# Mutating a minibinder against a MaoC-like protein

The target is a MaoC-like domain-containing protein from Rhodospirillales.

Target sequence: MAGLSVGERFEQVVTFDEAGARAFAALVGDFNPAHHDEDFASKGRFGGLIISGTQSTGMMMAMTATYLAGKGKALGLDYSFKFRKAVRMGESVTMAWEVTHVTAKPGLGDIIDMTGTLTVHSTGEVAVTGTGKAVLLADQAAE

Starting binder: DADGLAFRVRFEFDPDDLDDDGYAAQNIEMMVAFLRIQLQELVDNGFITEEQMEQALDDFRENGDAYVELS

Co-folded model of the target and the binder:
């Protein structure tokens, strides 16, 4: 089985649609008009509906879980995100992660450190930067 | 043995670009709801206590940083 290498990169393109954003906000109990009411949102600082940072970063974290599941059993451990710009409803973005360190932990598996970005296609701007840490478990670490 | 392992989710907001009337606060509260689900799973599996979960959620509300060591 191939493990992960420093510099390994994975990404996805996401287009945020209103139905998905409303469903996510409702699932987590967020009825903030900025995410639901276009008339209210259009009068605010951002001039329209915006995508919640929770949805965008939740998707970025899920990317790492999905990618690492193709390598073996994995657990996400530590994520930090810096929000630089709002992302508007309807935008397409590229969410990307790059492996920065791989540290073997005997008896457990590999600790994987990553850096991530969310880049907005319409402007070329990075709206979110992040770091992630996960463990890729060794087979014998399972019960 | 989870020695040296911790759960963490941390948000930072650029004050020059995103310091508006509640953008940060709304994203913080939205993540609290999401984090409660994830932290509750850790409680249910015995990695942390309910008190540790509530403290981590309170810390996230105050500082944007939920951190708890696994046991």
């Amino acid at each position: 089985m191939a493990g992960l290498s420093v510099g390994e990169r994975f990404e996805q393109v996401v287009t945020f649609d209103e139905a998905g954003a409303r469903a996510f906000a409702a699932l987590v109990g967020d009825f903030n008009p900025a995410h639901h009411d276009e008339d209210f949102a259009s009068k605010g600082r951002f001039g329209g509906l915006i995508i919640s940072g929770t949805q965008s970063t939740g998707m970025m974290m899920a990317m790492t879980a999905t990618y690492l599941a193709g390598k073996g059993k994995a657990l996400g451990l530590d994520y930090s995100f810096k929000f630089r710009k709002a992302v508007r409803m309807g935008e397409s973005v590229t969410m990307a992660w790059e492996v920065t360190h791989v540290t073997a932990k005997p008896g457990l598996g590999d600790i994987i450190d990553m850096t991530g970005t969310l880049t907005v296609h319409s402007t070329g701007e990075v709206a979110v930067t992040g770091t992630g840490k996960a463990v890729l478990l060794a087979d014998q670490a399972a019960e | 043995d989870a020695d040296g392992l911790a759960f963490r989710v941390r948000f930072e907001f650029d004050p020059d670009d995103l310091d508006d009337d509640g953008y940060a606060a709304q994203n913080i509260e939205m993540m609290v709801a999401f984090l409660r689900i994830q932290l509750q799973e850790l409680v249910d599996n015995g990695f942390i206590t309910e008190e540790q979960m509530e403290q981590a959620l309170d810390d996230f509300r105050e500082n944007g940083d939920a951190y708890v060591e696994l046991s």

All structures and binding effects described here were computed, not measured.

## Round 1: D16A, G22E

Together, D16A and G22E were predicted to strengthen binding. Binder D16 had only grazed target R45, and alanine made no lasting contact. G22 had no steady partner, whereas E22 lay against target I50 and A86, so the longer side chain may have added useful buried surface. Other contacts shifted too, including the loss of binder D14's backbone pairing with target F83. Both mutations were kept, and this design became the current lead.

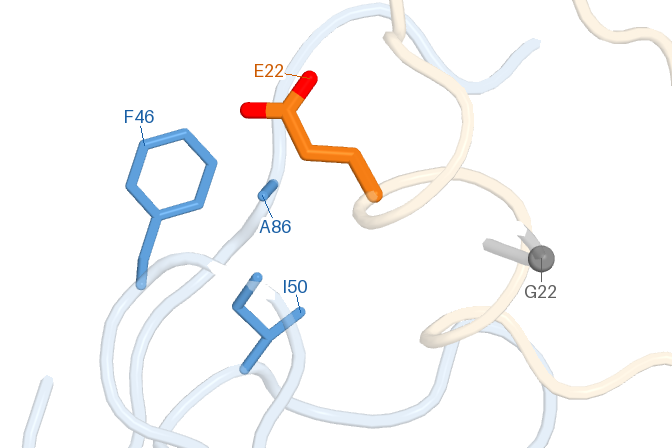
G22E beside target F46, I50 and A86, with the old binder laid onto the new pose (old side chain gray, new one orange, target residues blue). Here and below, any dashes link polar atoms that lie close in one sampled model; the text counts only contacts that most of the models share.

## Round 2: R8E, D14L, L18I, Q26K

With R8E, D14L, L18I and Q26K, predicted binding was reduced. No reliable bound structure emerged, so only the old contacts offer clues. Binder R8 had rested on target D78, where glutamate would put two acids together, and Q26 had hydrogen-bonded to target S52 and G53. Either change could have mattered, and all four mutations were dropped.

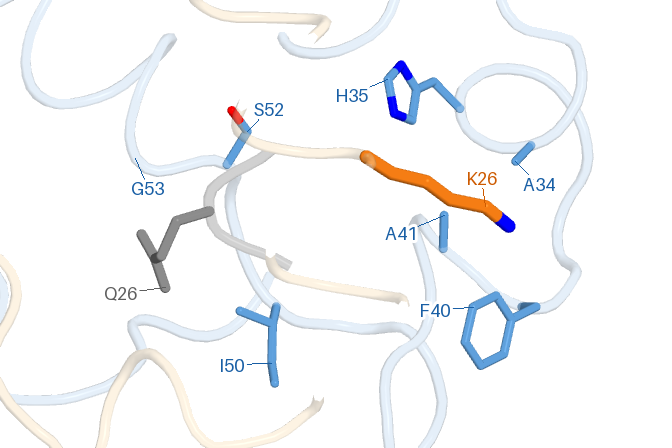
Q26K near target H35, I50, S52 and G53, with the variant laid onto the earlier design's pose.

## Round 3: E12R, A25D, N27R, F34W

The combination of E12R, A25D, N27R and F34W underperformed in silico, and its placement on the target was uncertain. Binder E12 had lain against target K82, so arginine risked charge repulsion. A25D also put a charge where alanine had touched the hydrophobic target residue I50. The current lead was retained.

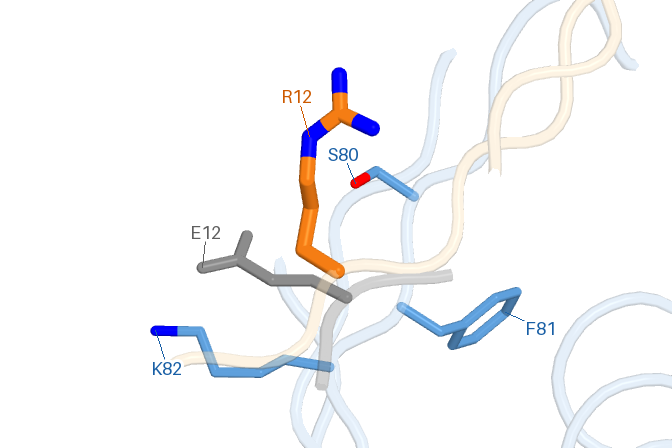
E12R next to target S80, F81 and K82.

## Round 4: F7Y, V9Y, M31L

F7Y, V9Y and M31L were predicted to destabilize the complex and were discarded. Binder F7 had brushed target L77, V9 had brushed M61 and Y79, and M31 had packed against T54 and M61. Tyrosines may have been too bulky or polar for this largely hydrophobic patch, but there was no dependable pose to check.

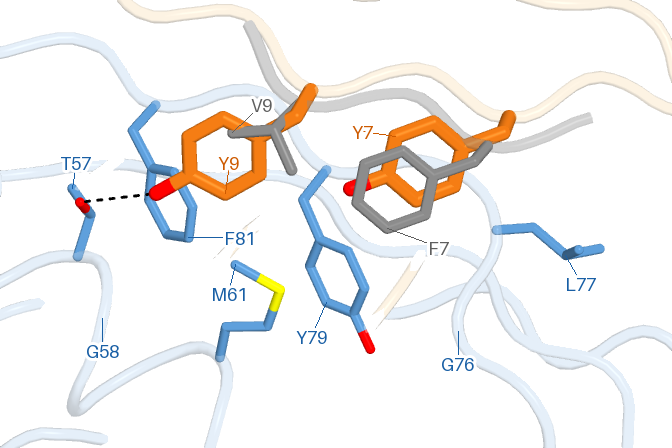
V9Y and F7Y among target residues including M61, L77, Y79 and F81.

## Round 5: F13E, E22L, F34E

Introducing F13E, E22L and F34E was computed to be unfavorable, with no well-defined binding mode. Binder F13 had contacted target F83, and F34 had contacted target V28. Replacing both rings with charges plausibly cost hydrophobic contact, which obscured any effect of leucine beside target I50 and A86. None was kept.

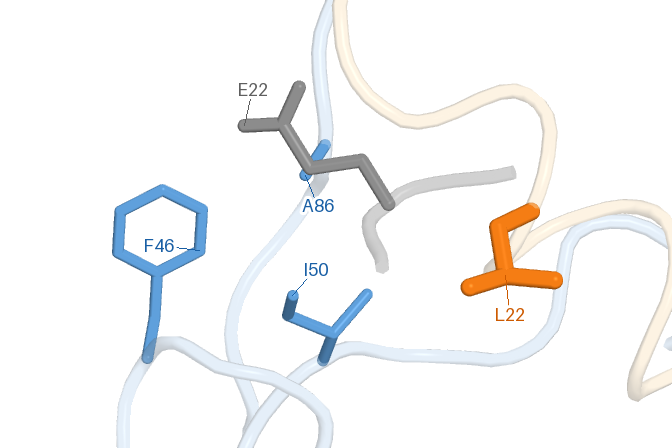
E22L near target F46, I50 and A86, with the variant laid onto the earlier design's pose.

## Round 6: R8Y, V9M, E22L, M30L

Predicted binding fell sharply with R8Y, V9M, E22L and M30L. Binder M30 had nestled among target F24, A25, V28, D30 and T54, where a branched leucine might fit less easily than flexible methionine. R8Y also removed the positive charge beside target D78. Without a trustworthy pose the cause remained open, and the current lead stood.

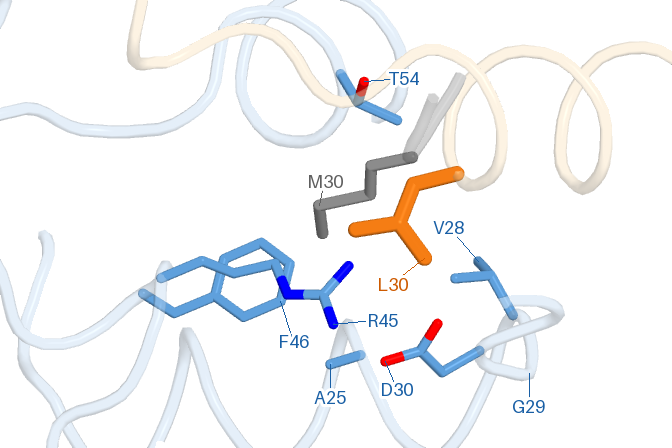
M30L with target residues including A25, V28, D30 and T54.

## Round 7: R8I, F13W, D21E, Q26W

The set R8I, F13W, D21E and Q26W was predicted to weaken binding and was rejected. The variant could not be placed with confidence. Tryptophan may have been too large where binder Q26 had hydrogen-bonded to target S52 and G53. D21E preserved the charge but lengthened a side chain that had formed a salt bridge with target R45.

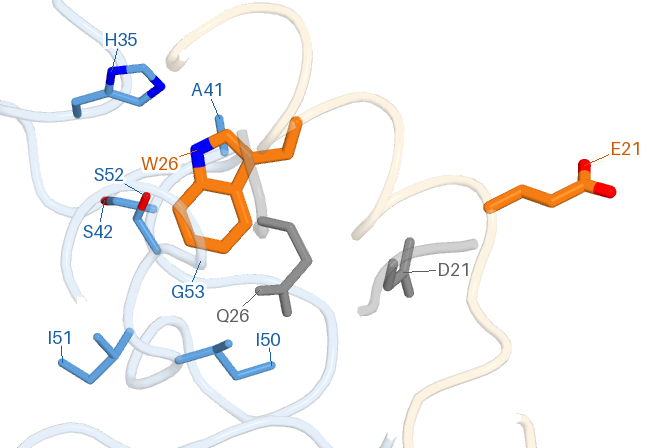
Q26W and D21E near target H35, I50, S52 and G53, with the variant laid onto the earlier design's pose.

## Round 8: R8F, R10F, F11L, M30Y

R8F, R10F, F11L and M30Y underperformed by a wide margin in silico, leaving no credible pose. Binder R8 and R10 had paired through their backbones with the target strand, while their side chains lay on its polar D78 and S80. Phenylalanines may suit that face poorly, and tyrosine may have crowded the site of binder M30. The set was abandoned.

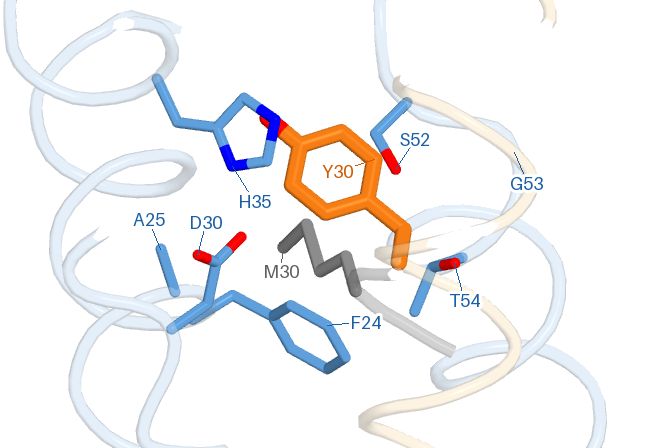
M30Y near target F24, A25, D30 and T54, with the variant laid onto the earlier design's pose.

## Round 9: A25Y, Q26H, A33W, F34W

A25Y, Q26H, A33W and F34W were computed to be unfavorable as a group. All enlarged the target-facing surface of the binder's first helix, where A25 had touched target I50, and A33 and F34 had sat by target V28. Crowding is a reasonable guess, although the bound arrangement was unresolved. The current lead did not change.

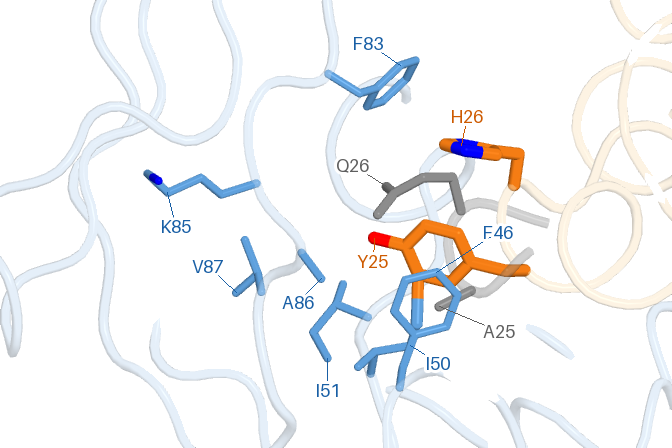
Q26H and A25Y with target residues including F46, I50, I51 and F83.

## Round 10: R10M, F13H, D14H

After R10M, F13H and D14H, predicted binding was reduced and the pose was unreliable. Binder R10 had lain on target S80, and D14 had only skimmed target K82. Histidine is more polar than phenylalanine, so F13H may have weakened the packing against target F83. These mutations were not carried forward.

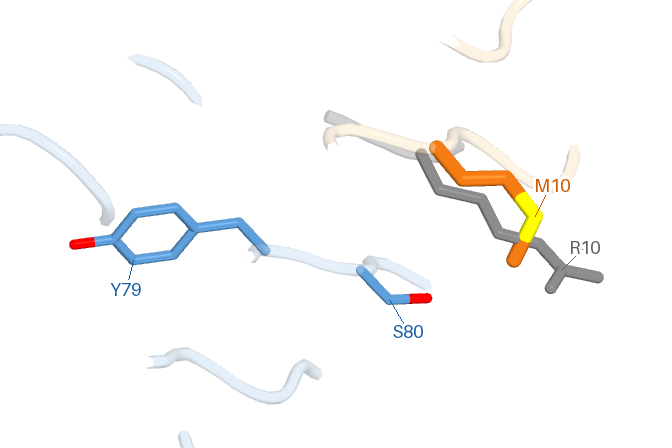
R10M beside target Y79 and S80.

## Round 11: L5V, R8S, F34Y

The trio L5V, R8S and F34Y was predicted to destabilize the complex severely and was set aside. It shortened the binder side chains that had touched target L77 and D78, and added a hydroxyl near target V28. With no convincing pose, those modest changes did not readily explain so large a drop.

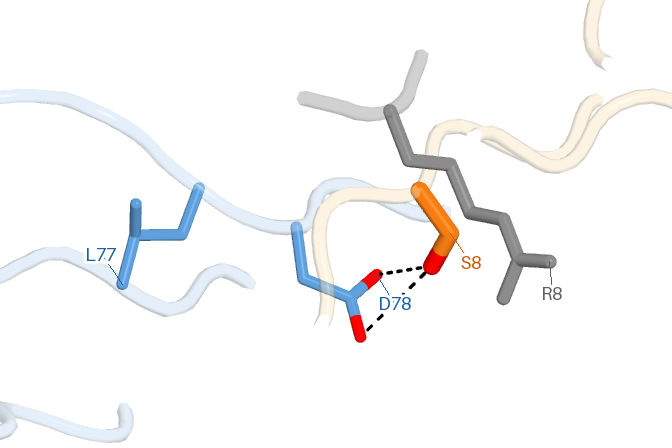
R8S beside target L77 and D78.

## Round 12: L18F, N27E, A33V

With L18F, N27E and A33V, predicted binding was improved. The binder shifted on the target. L18 had touched only target K85, whereas F18 spread across F83, R84, K85 and A86. Binder N27 had offered just a backbone hydrogen bond to target T54, but E27 hydrogen-bonded to H35, S52, T54 and the backbone of G53 and T54. A carboxylate is well suited to such a cluster of donors.

Binder V33, like the alanine, hardly reached target V28, and D14 regained its backbone pairing with target F83. Positions 18 and 27 looked the likeliest contributors, though neither was tested alone. All three mutations entered the current lead.

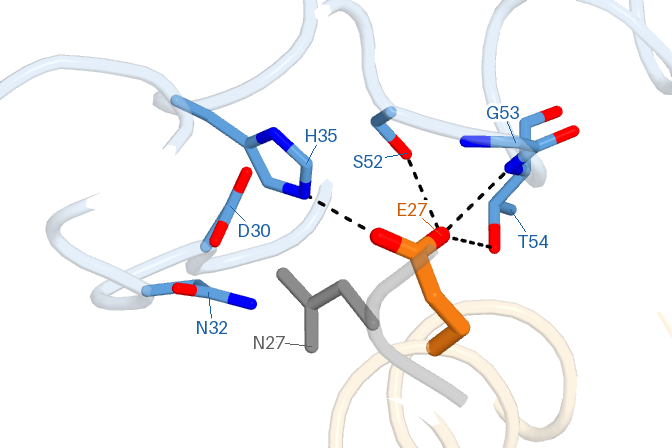
N27E among target D30, N32, H35, S52, G53 and T54.

## Round 13: V9L, F11L, Q26D, M30A

V9L, F11L, Q26D and M30A were predicted to stabilize the complex greatly, and this design became the current lead. Binder V9 had only grazed target Y79, while L9 reached M61. L11 preserved the packing against target F81 and F83, and D26 preserved the hydrogen bond to target N32.

Binder A30 gave up methionine's contacts with target V28 and T54 but still touched D30. The smaller residue may have let the helix settle, consistent with binder Y23 gaining contact with target N32. However, binder E27 lost hydrogen bonds to target T54 and came close to the like-charged D30, so the contacts only partly explained the gain.

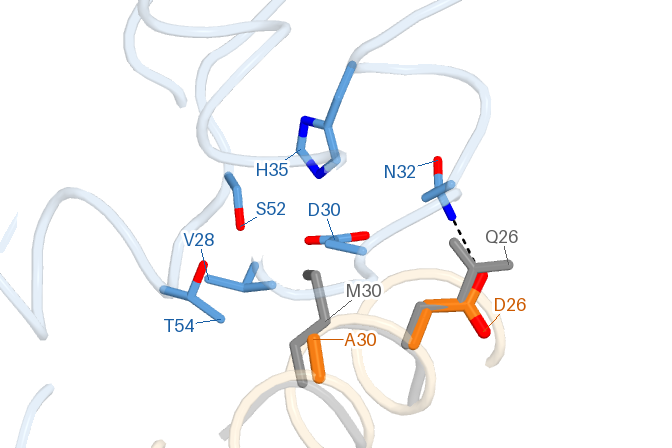
M30A and Q26D near target V28, D30, N32, H35, S52 and T54.

## Round 14: R8G, F13W, D17Y

The variant carrying R8G, F13W and D17Y underperformed in silico. Binder G8 kept the backbone bonds to target L77 and Y79 but lost the contact with D78, and W13 still touched target F83. Binder Y17 packed against target F46, R84, K85 and A86, at the price of aspartate's salt bridge to K85. The added packing may not have repaid the lost electrostatics and glycine's floppiness in a strand. The mutations were dropped.

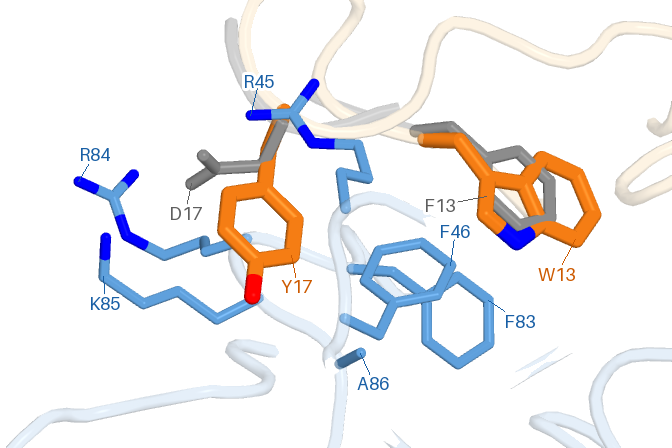
D17Y and F13W with target R45, F46, F83, R84, K85 and A86.

## Round 15: L5I, D19S, E27L

L5I, D19S and E27L were predicted to weaken binding substantially. Binder I5 added a contact with target I111, but D19S removed a salt bridge to target R45. Binder L27 packed against target G53, T54 and F83, yet could not replace glutamate's hydrogen bonds to H35 and the G53 backbone. Those polar interactions apparently mattered more than the new packing or the relief of repulsion from target D30. The current lead was kept.

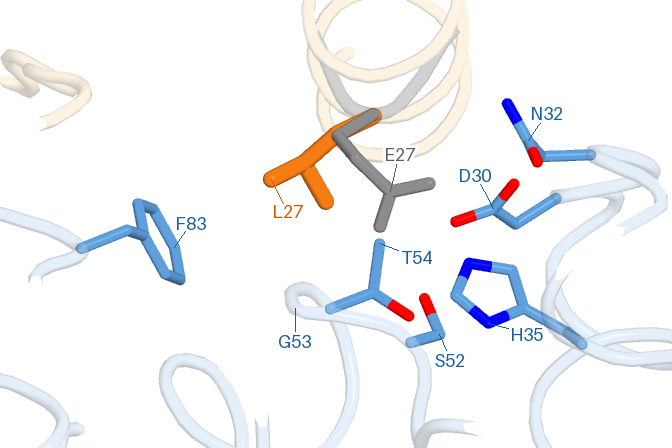
E27L among target residues including D30, H35, G53, T54 and F83.

## Round 16: D1S, R10K

D1S and R10K left predicted binding essentially unchanged. Binder residue 1 only skimmed the region around target K105 and L108 in either form. K10 reproduced arginine's backbone bonds to target Y79 and F81 and its contact with S80, as expected of a conservative swap. The pair was not adopted in this round.

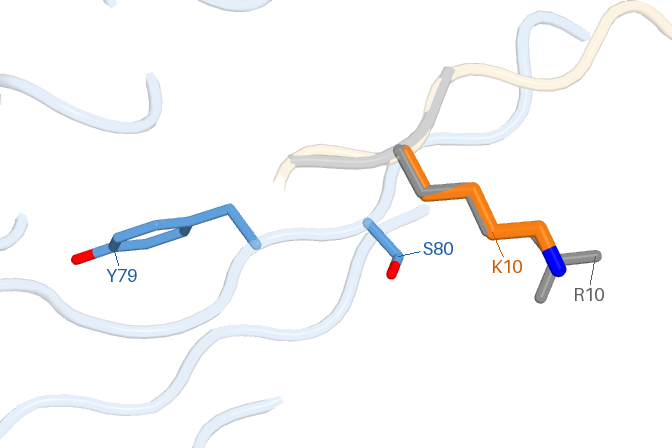
R10K beside target Y79 and S80.

## Round 17: D14W, Y23K, F34E

D14W, Y23K and F34E were computed to be highly unfavorable, and no clear pose remained. Binder Y23 had packed against target N32, A34, H35 and I50, a broad surface that lysine would probably cover poorly. The other mutations removed an acid beside target K82 and put one where F34 had touched target V28. All were rejected.

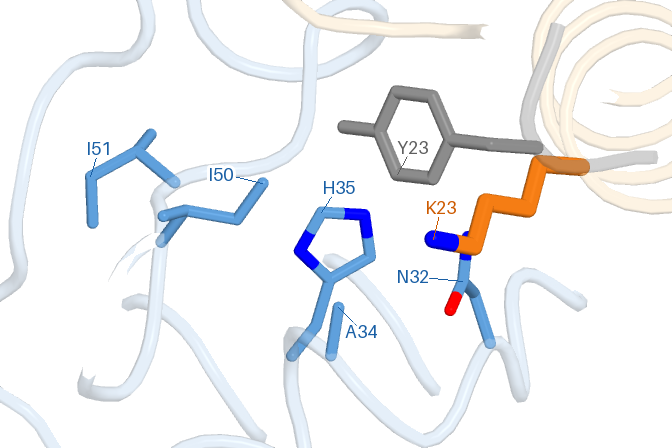
Y23K near target N32, A34, H35, I50 and I51.

## Round 18: D1S, R10K, F34I

Combining D1S, R10K and F34I outperformed the current lead in silico. Binder S1 and K10 behaved as in round 16, where they were neutral, which points to F34I as the source of the gain.

Binder F34 had packed against target V28, whereas I34 only lightly touched T54, G58 and M61. Elsewhere, binder E41 and F47 gained contact with target L75, while L5 lost its contact with target L77. The benefit may therefore have been indirect, with a compact hydrophobic residue letting the far end of the helix approach the target. All three mutations were kept.

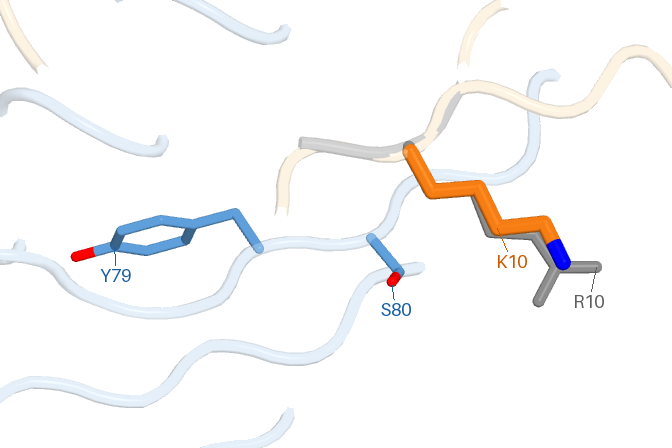
R10K alongside target Y79 and S80.

## The best design

The round 18 design was the best overall, with a confidently modelled interface and predicted binding far better than at the start. It carried D1S, V9L, R10K, F11L, D16A, L18F, G22E, Q26D, N27E, M30A, A33V and F34I.

Final binder: SADGLAFRLKLEFDPADFDDDEYAADEIEAMVVILRIQLQELVDNGFITEEQMEQALDDFRENGDAYVELS

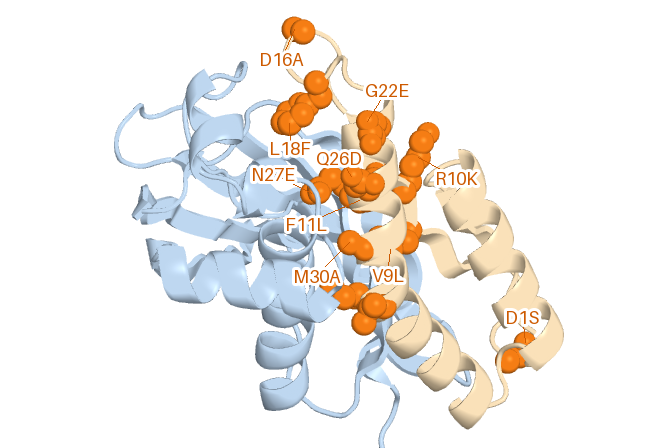
The whole final complex, with the target pale blue, the binder pale orange and side chains that differ from the start shown as orange spheres.

## What this target wants

Most mutations were tested in groups, so the preferences of single positions are inferences. The predictions favor a binder strand whose residues 8, 10, 12 and 14 pair through the backbone with target L77, Y79, F81 and F83. Its side chains should complement their neighbors: arginine at 8 by target D78, arginine or lysine at 10 by S80, and glutamate at 12 by K82. On the other face, leucines at 9 and 11 and phenylalanine at 13 cover target M61, Y79, F81 and F83.

In the following loop, the predictions favor phenylalanine at 18 against target F46 and F83 to A86, flanked by aspartates at 17 and 19 for target K85 and R45. In the helix, they favor tyrosine at 23 against target H35 and I50, and hydrogen-bond acceptors at 26 and 27 for target N32, H35 and the G53 backbone. Alanine at 30 and isoleucine at 34 suit the rest of that face.

The computed results argue against crowding the helix with large aromatics, putting charges on hydrophobic contacts such as binder 13 and 34, and trading salt bridges or hydrogen bonds for extra packing.